Scientist: What surface does this nanobody cover on its target, an SMI1/KNR4 family protein from Pasteurellaceae?

The target is: MESLRVYRDNGKIDISLINEFEKKMMVKLPSSYKYLISNHNFLRPENDVFDYVDLDGKINDRDICFLGYGEANPYNIYSKLELFPFYGDMKGIVPFGVSGNGDYICFDYRFLEVDEEPKVVLIYHDDYIQDADGTMNPVVNLVAKNFEEFIESLHD

The starting binder is: QVQLQESGGGLVQPGGSLRLSCAASGSISNSNFVGWYRQAPGKQREPVAISYDEDVTDYAEPVKGRFTISRDNAQNKVYLQMNSLKPEDTAVYYCWLVDFSRREVSWGQGTQVTVSS

This is the structural model for those sequences.
């Protein structure tokens, strides 16, 4: 992990809270993510900016505030999951952070092969793509090939 | 800024195959995303295949199982193997590269692919 600097967190939690979420979502979360959040619940990094690539192939940026576990809190991961705009239809998209403008930073499991780690993607909260058959899909933007690369990419 | 030059486009019948190549004037490394976008007449440009590094890729749903992206960092080249082509694959195909360290995006000039009987 590159030089992540902590602005604020709510301290350590039992990793069992994260494992419970992992079971509920029926995914395997990256071990580096579980380690990070178990030590820095509700993590707010100082260097909280990441770059991403939009659907037009252009670079843009957002900030991240990590979702957390166990406390009644607007940034509790279960609370944000309830508000996530594609419940049920977004099998395989798991939020782990939110930007200041309300976009979701997520693990993408939709096309994951057995031993692969999930990619990191950014989901616009207020935009959608409609398929030819009328199905609404999220705008999924490219962030990083995995969580470790995402953390290393954070900057001021 | 890296310059990109595509080749390999053309006219092909439905069910046919084409291989697109893209030569980069500068280094491609595993810190660069590279890939292919396409723009059909009257539509917005859309991603086709993205290579995050030599091992990690993504594909647009309409092309999965038919198209394969590959990259050769040593020779600064990117390829798109297109199989089982359909008329809806007709578009100008653009090579694309992102340099996050410089916050720069490079585009090729595009190569026309036409799938028609």

Colleague: Mostly strands and adjoining loops. The binder's CDR3 covers target Val53 and Ile59, flanked by acidic Asp51 and Asp61, while CDR2 meets target Leu142, Lys119 and Lys145. Numbering is sequential along each chain, not an antibody scheme. All structures are modelled and all binding effects predicted from them, not measured.

Scientist: What happens with binder glutamate 104 to methionine and valine 105 to glutamine?

Colleague: Val105 rests on target Ile59, which Glu104 only grazes. Predicted affinity decreases sharply, and no reliable pose emerges. Polar glutamine may suit that hydrophobic contact poorly.

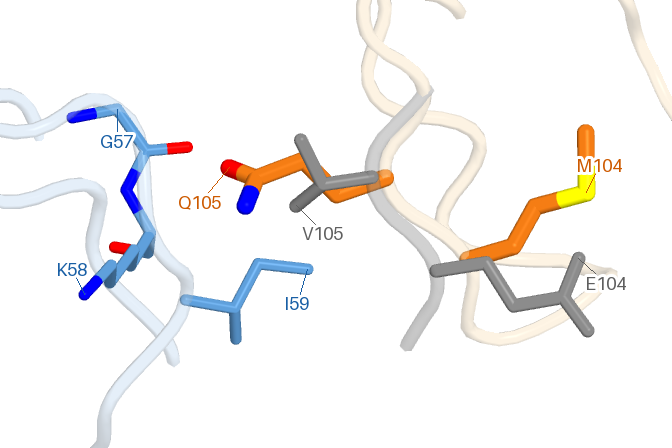
Valine 105 to glutamine and glutamate 104 to methionine, overlaid on the earlier pose near target Ile59, with old side chains gray, new ones orange and target residues blue. Each close-up shows one of several predicted models, with close polar atoms joined by dashes; the text follows the consensus of the predictions, so the two can differ.

Scientist: And valine 56 to serine with valine 98 to tyrosine?

Colleague: Val56 touches target Lys145, and Val98 touches target Val53 and Ile59. The pair is computed to be very unfavorable, leaving the binder's placement uncertain. Tyrosine may be too bulky here.

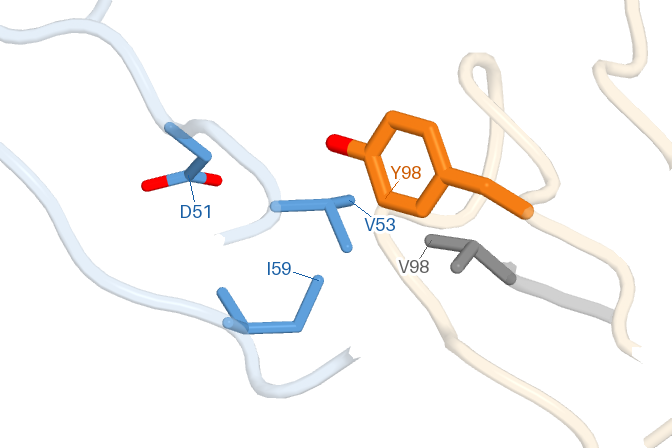
Valine 98 to tyrosine, near target Val53 and Ile59.

Scientist: What about phenylalanine 33 to valine and phenylalanine 100 to leucine?

Colleague: Both rings, in CDR1 and CDR3 respectively, cover target Val53, and Phe100 also meets target Asp51. This is expected to be a much weaker binder. It finds no convincing pose, perhaps because smaller side chains leave gaps.

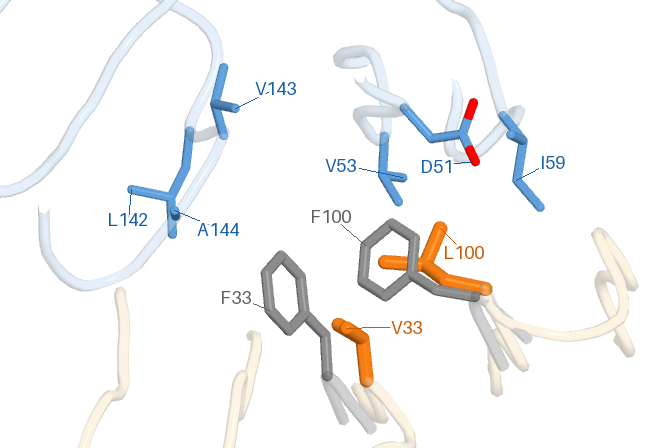
Phenylalanine 33 to valine and phenylalanine 100 to leucine, around target Val53.

Scientist: Aspartate 58 to glutamine with valine 105 to lysine?

Colleague: Asp58 forms a salt bridge with target Lys119, while Val105 meets target Ile59. Predicted affinity decreases steeply, with no settled pose. Losing the bridge or placing charge against isoleucine could be responsible.

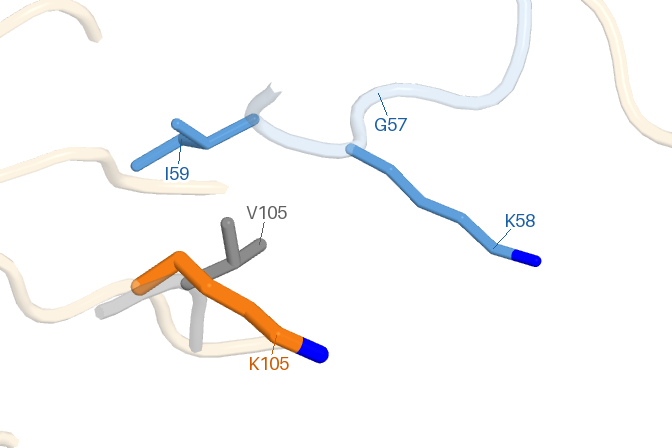
Valine 105 to lysine, overlaid on the earlier pose near target Ile59.

Scientist: How about valine 98 to alanine and phenylalanine 100 to methionine?

Colleague: Both contact target Val53, with Val98 also on target Ile59 and Phe100 on target Asp51. Predicted affinity increases, so this design replaces the start as the reference for further mutations. Ala98 hardly makes contact, but Met100 spans target Asp51, Tyr52, Val53 and Ile59. Flexible methionine may exploit the room alanine frees.

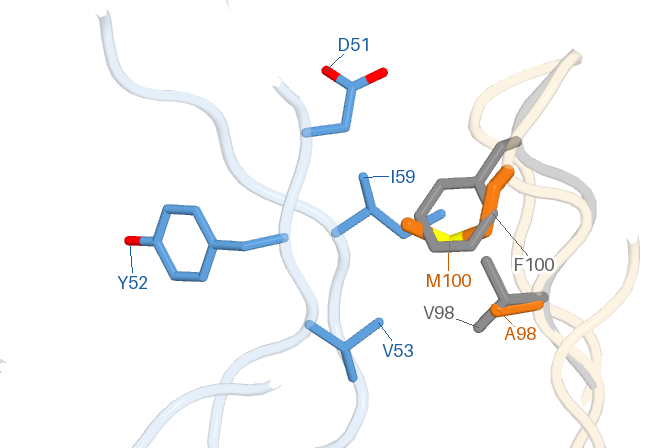
Valine 98 to alanine and phenylalanine 100 to methionine, near target Val53 and Ile59.

Scientist: What does the binder's tyrosine 52 to aspartate do alone?

Colleague: That CDR2 ring lies against target Lys119, Ala144 and Lys145. The mutation is computed to be strongly unfavorable. Asp52 only brushes target Lys145, and binder Asp53 and Val56 stop packing there. Complementary charge apparently cannot replace the ring.

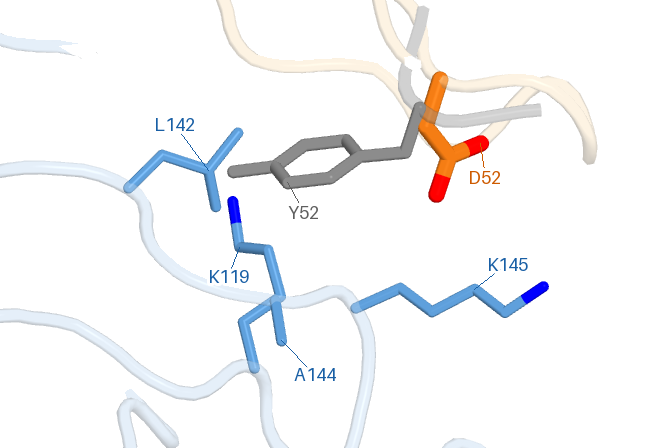
Tyrosine 52 to aspartate, near target Lys119 and Lys145.

Scientist: And tyrosine 52 to glycine with methionine 100 to glutamate?

Colleague: The ring meets both target lysines, and Met100 covers the target's Val53 patch. Predicted affinity decreases greatly, and no pose is dependable. Glycine probably forfeits packing, while glutamate may repel target Asp51.

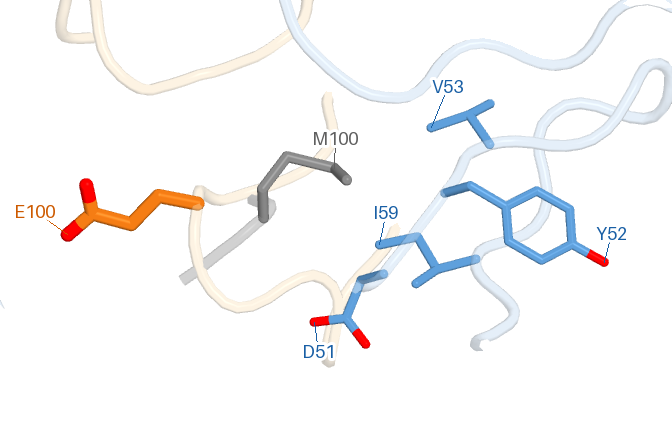
Methionine 100 to glutamate, overlaid on the earlier pose near target Asp51 and Val53.

Scientist: Tryptophan 96 to leucine and arginine 103 to asparagine?

Colleague: In CDR3, Trp96 covers target Val53 and hydrogen-bonds to the target's Gly57 backbone. Arg103 pairs with target Asp51 and hydrogen-bonds to target His155. A far weaker binder is expected, with no clear pose. Either set of lost interactions could matter.

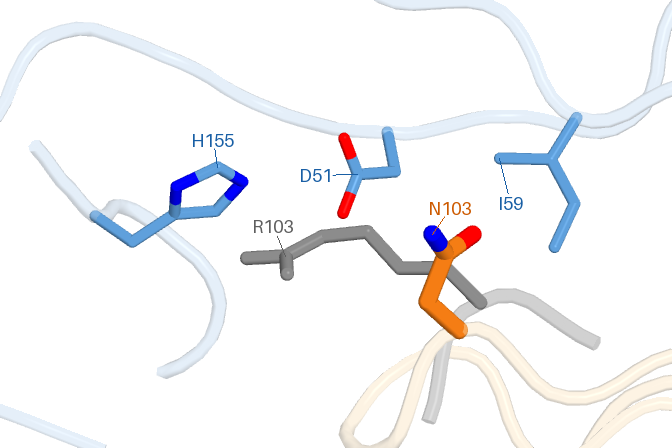
Arginine 103 to asparagine, near target Asp51 and His155.

Scientist: What about threonine 57 to methionine with aspartate 58 to serine?

Colleague: In the current reference, these CDR2 residues merely skim target Lys119 and Leu142, respectively. The pair is computed to be favorable and joins the reference. Met57 makes a backbone hydrogen bond to target Lys119, and Ser58 packs against that lysine. The segment may sit better, although binder Asp53 and Met100 lose some packing.

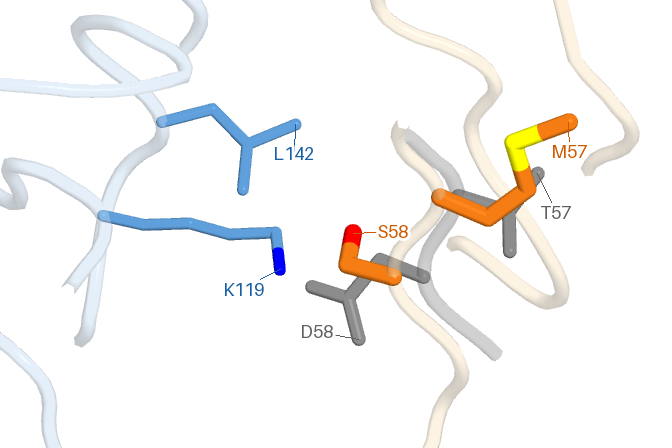
Threonine 57 to methionine and aspartate 58 to serine, near target Lys119 and Leu142.

Scientist: Then methionine 57 to glutamate and valine 105 to glutamine?

Colleague: Met57 has that backbone bond, and Val105 still sits on target Ile59. Predicted affinity decreases markedly. Glu57 keeps the bond, but Gln105 only grazes target Gly57, Lys58 and Ile59, suggesting that lost hydrophobic packing contributes.

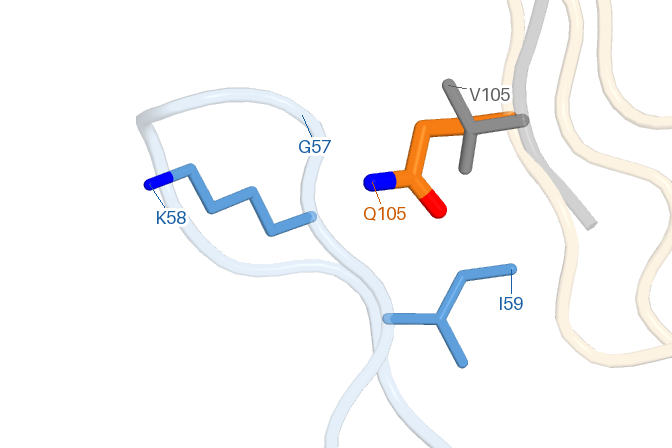
Valine 105 to glutamine, near target Gly57, Lys58 and Ile59.

Scientist: Tyrosine 52 to glutamine with arginine 103 to asparagine?

Colleague: The tyrosine spans target Lys119, Ala144 and Lys145; the arginine reaches target Asp51, Ile59 and His155. This is expected to be a much weaker binder. Gln52 shifts to target Leu142, and Asn103 scarcely reaches target Ile59. The missing ring or salt bridge could explain it.

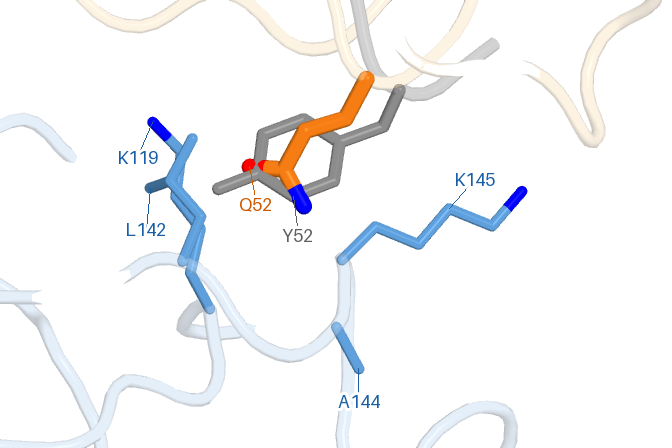
Tyrosine 52 to glutamine, near target Leu142 and Lys145.

Scientist: What does phenylalanine 33 to tryptophan do?

Colleague: Phe33 contacts only target Val53. Predicted affinity increases, making this the reference. Trp33 keeps that contact and adds target Leu142 and Val143, so the larger ring probably links the two hydrophobic patches. Binder Arg103 also gains a salt bridge to target Asp61 while losing its bond to target His155.

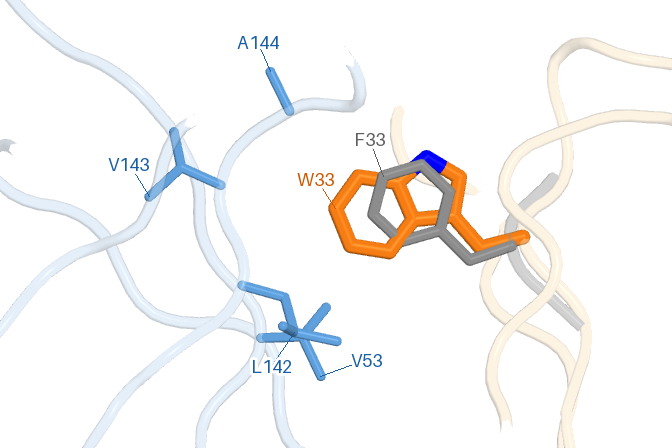
Phenylalanine 33 to tryptophan, near target Val53, Leu142 and Val143.

Scientist: And aspartate 53 to tyrosine with valine 56 to tyrosine?

Colleague: Both meet target Lys145, Asp53 through a salt bridge. The combination is computed to be highly unfavorable. Tyr53 hydrogen-bonds to target Glu149 and the Lys145 backbone, and Tyr56 lies on target Lys119 and Leu142. These gains may not repay losing the bridge and some packing by binder Trp33, Pro47 and Ile50.

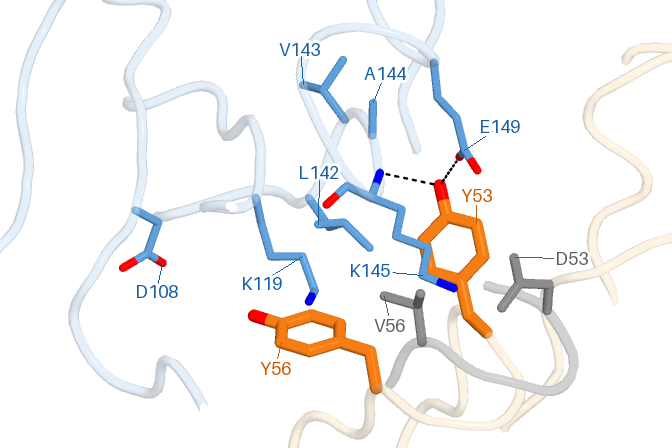
Aspartate 53 to tyrosine and valine 56 to tyrosine, near target Lys119, Lys145 and Glu149.

Scientist: Tyrosine 52 to phenylalanine with arginine 103 to asparagine?

Colleague: The tyrosine rests on both target lysines, and Arg103 bridges target Asp51 and Asp61. Predicted affinity is essentially unchanged, so the reference stays. Phe52 keeps the ring's contacts and adds target Leu142, while Asn103 loses both bridges. Compared with the glutamine design, this suggests the ring matters more than its hydroxyl or those bridges.

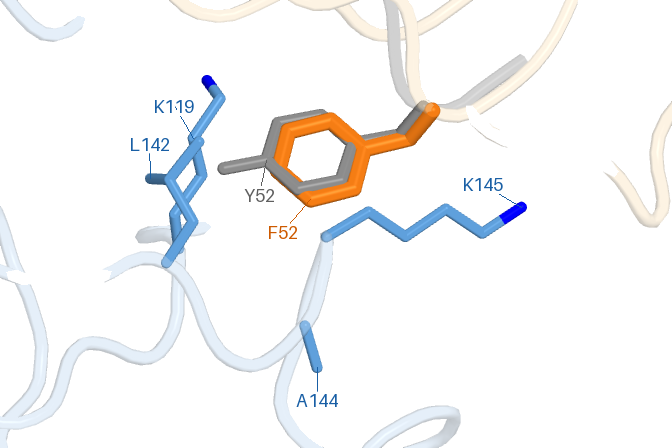
Tyrosine 52 to phenylalanine, near target Lys119, Leu142 and Lys145.

Scientist: How about tryptophan 33 to valine and methionine 57 to leucine?

Colleague: Trp33 covers target Val53, Leu142 and Val143, and Met57 bonds to target Lys119. A far weaker binder is expected. Val33 just brushes target Val53, and Leu57 makes no lasting contact, so both mutations may contribute.

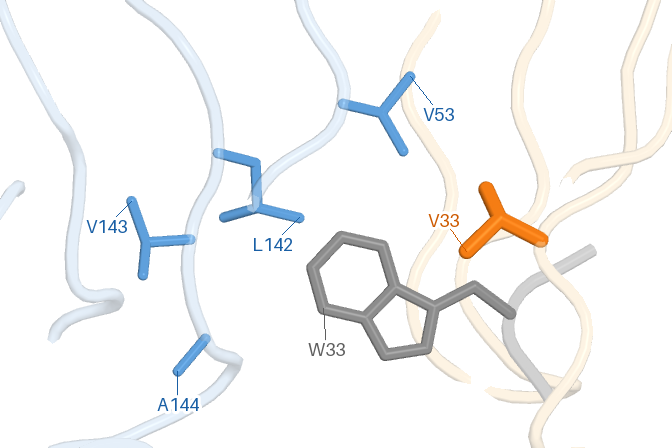
Tryptophan 33 to valine, near target Val53 and Leu142.

Scientist: Tyrosine 52 to arginine with glutamate 104 to leucine?

Colleague: The tyrosine packs against the target lysines and Ala144, whereas Glu104 hardly reaches target Ile59. Predicted affinity decreases sharply. Leu104 stays peripheral, and Arg52 trades the packing for a salt bridge with target Glu149, apparently a poor exchange.

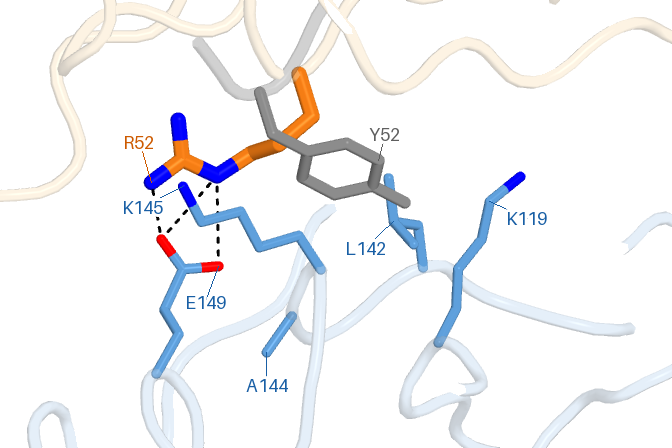
Tyrosine 52 to arginine, near target Lys145 and Glu149.

Scientist: What about tryptophan 33 to phenylalanine and aspartate 55 to glycine?

Colleague: Trp33 touches both hydrophobic patches, while Asp55 in CDR2 has no stable partner. The pair is computed to be unfavorable. Phe33 retains only target Val53, and Gly55 gains nothing, which fits the smaller ring being the cause.

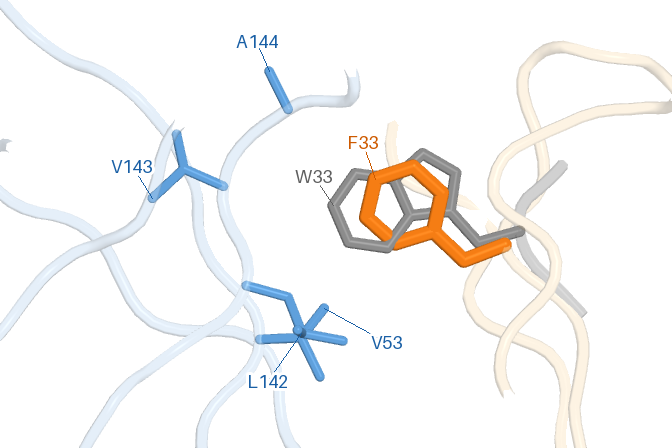
Tryptophan 33 to phenylalanine, near target Val53, Leu142 and Val143.

Scientist: And tyrosine 52 to threonine with valine 105 to leucine?

Colleague: The tyrosine lies on the target lysines, the valine on target Ile59. Predicted affinity decreases greatly, without a trustworthy pose. Losing the ring is a likely cause, though leucine's effect cannot be separated.

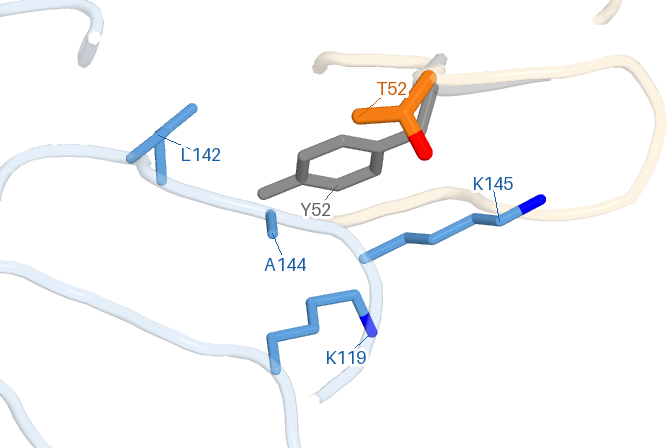
Tyrosine 52 to threonine, overlaid on the earlier pose near target Lys119 and Lys145.

Scientist: Which design is best overall?

Colleague: The one combining phenylalanine 33 to tryptophan, threonine 57 to methionine, aspartate 58 to serine, valine 98 to alanine and phenylalanine 100 to methionine. It is expected to be a much stronger binder than the start, with a confidently modelled interface.

Its sequence is: QVQLQESGGGLVQPGGSLRLSCAASGSISNSNWVGWYRQAPGKQREPVAISYDEDVMSYAEPVKGRFTISRDNAQNKVYLQMNSLKPEDTAVYYCWLADMSRREVSWGQGTQVTVSS

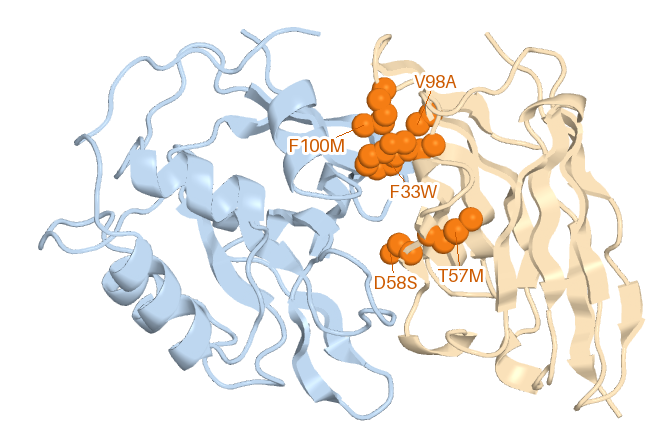
The final complex, with the target pale blue, the binder pale orange and side chains differing from the start as orange spheres.

Scientist: So what does this target want from a binder?

Colleague: The predictions favor tryptophan at binder position 33, joining target Val53 to Leu142, and an aromatic ring at binder position 52, against the target lysines. They favor binder Ala98 with Met100, and Met57 with Ser58, each supported only as a pair. They also favor keeping binder Trp96, hydrophobic Val105 and acidic Asp53, though these were never mutated alone. Binder Arg103 appears replaceable, at least alongside Phe52.

They argue against nonaromatic residues at binder position 52, smaller ones at 33, and, less certainly, polar or charged ones at 100 and 105 and bulky rings at 53, 56 and 98. Extra hydrogen bonds or salt bridges are not predicted to help when they cost the central packing.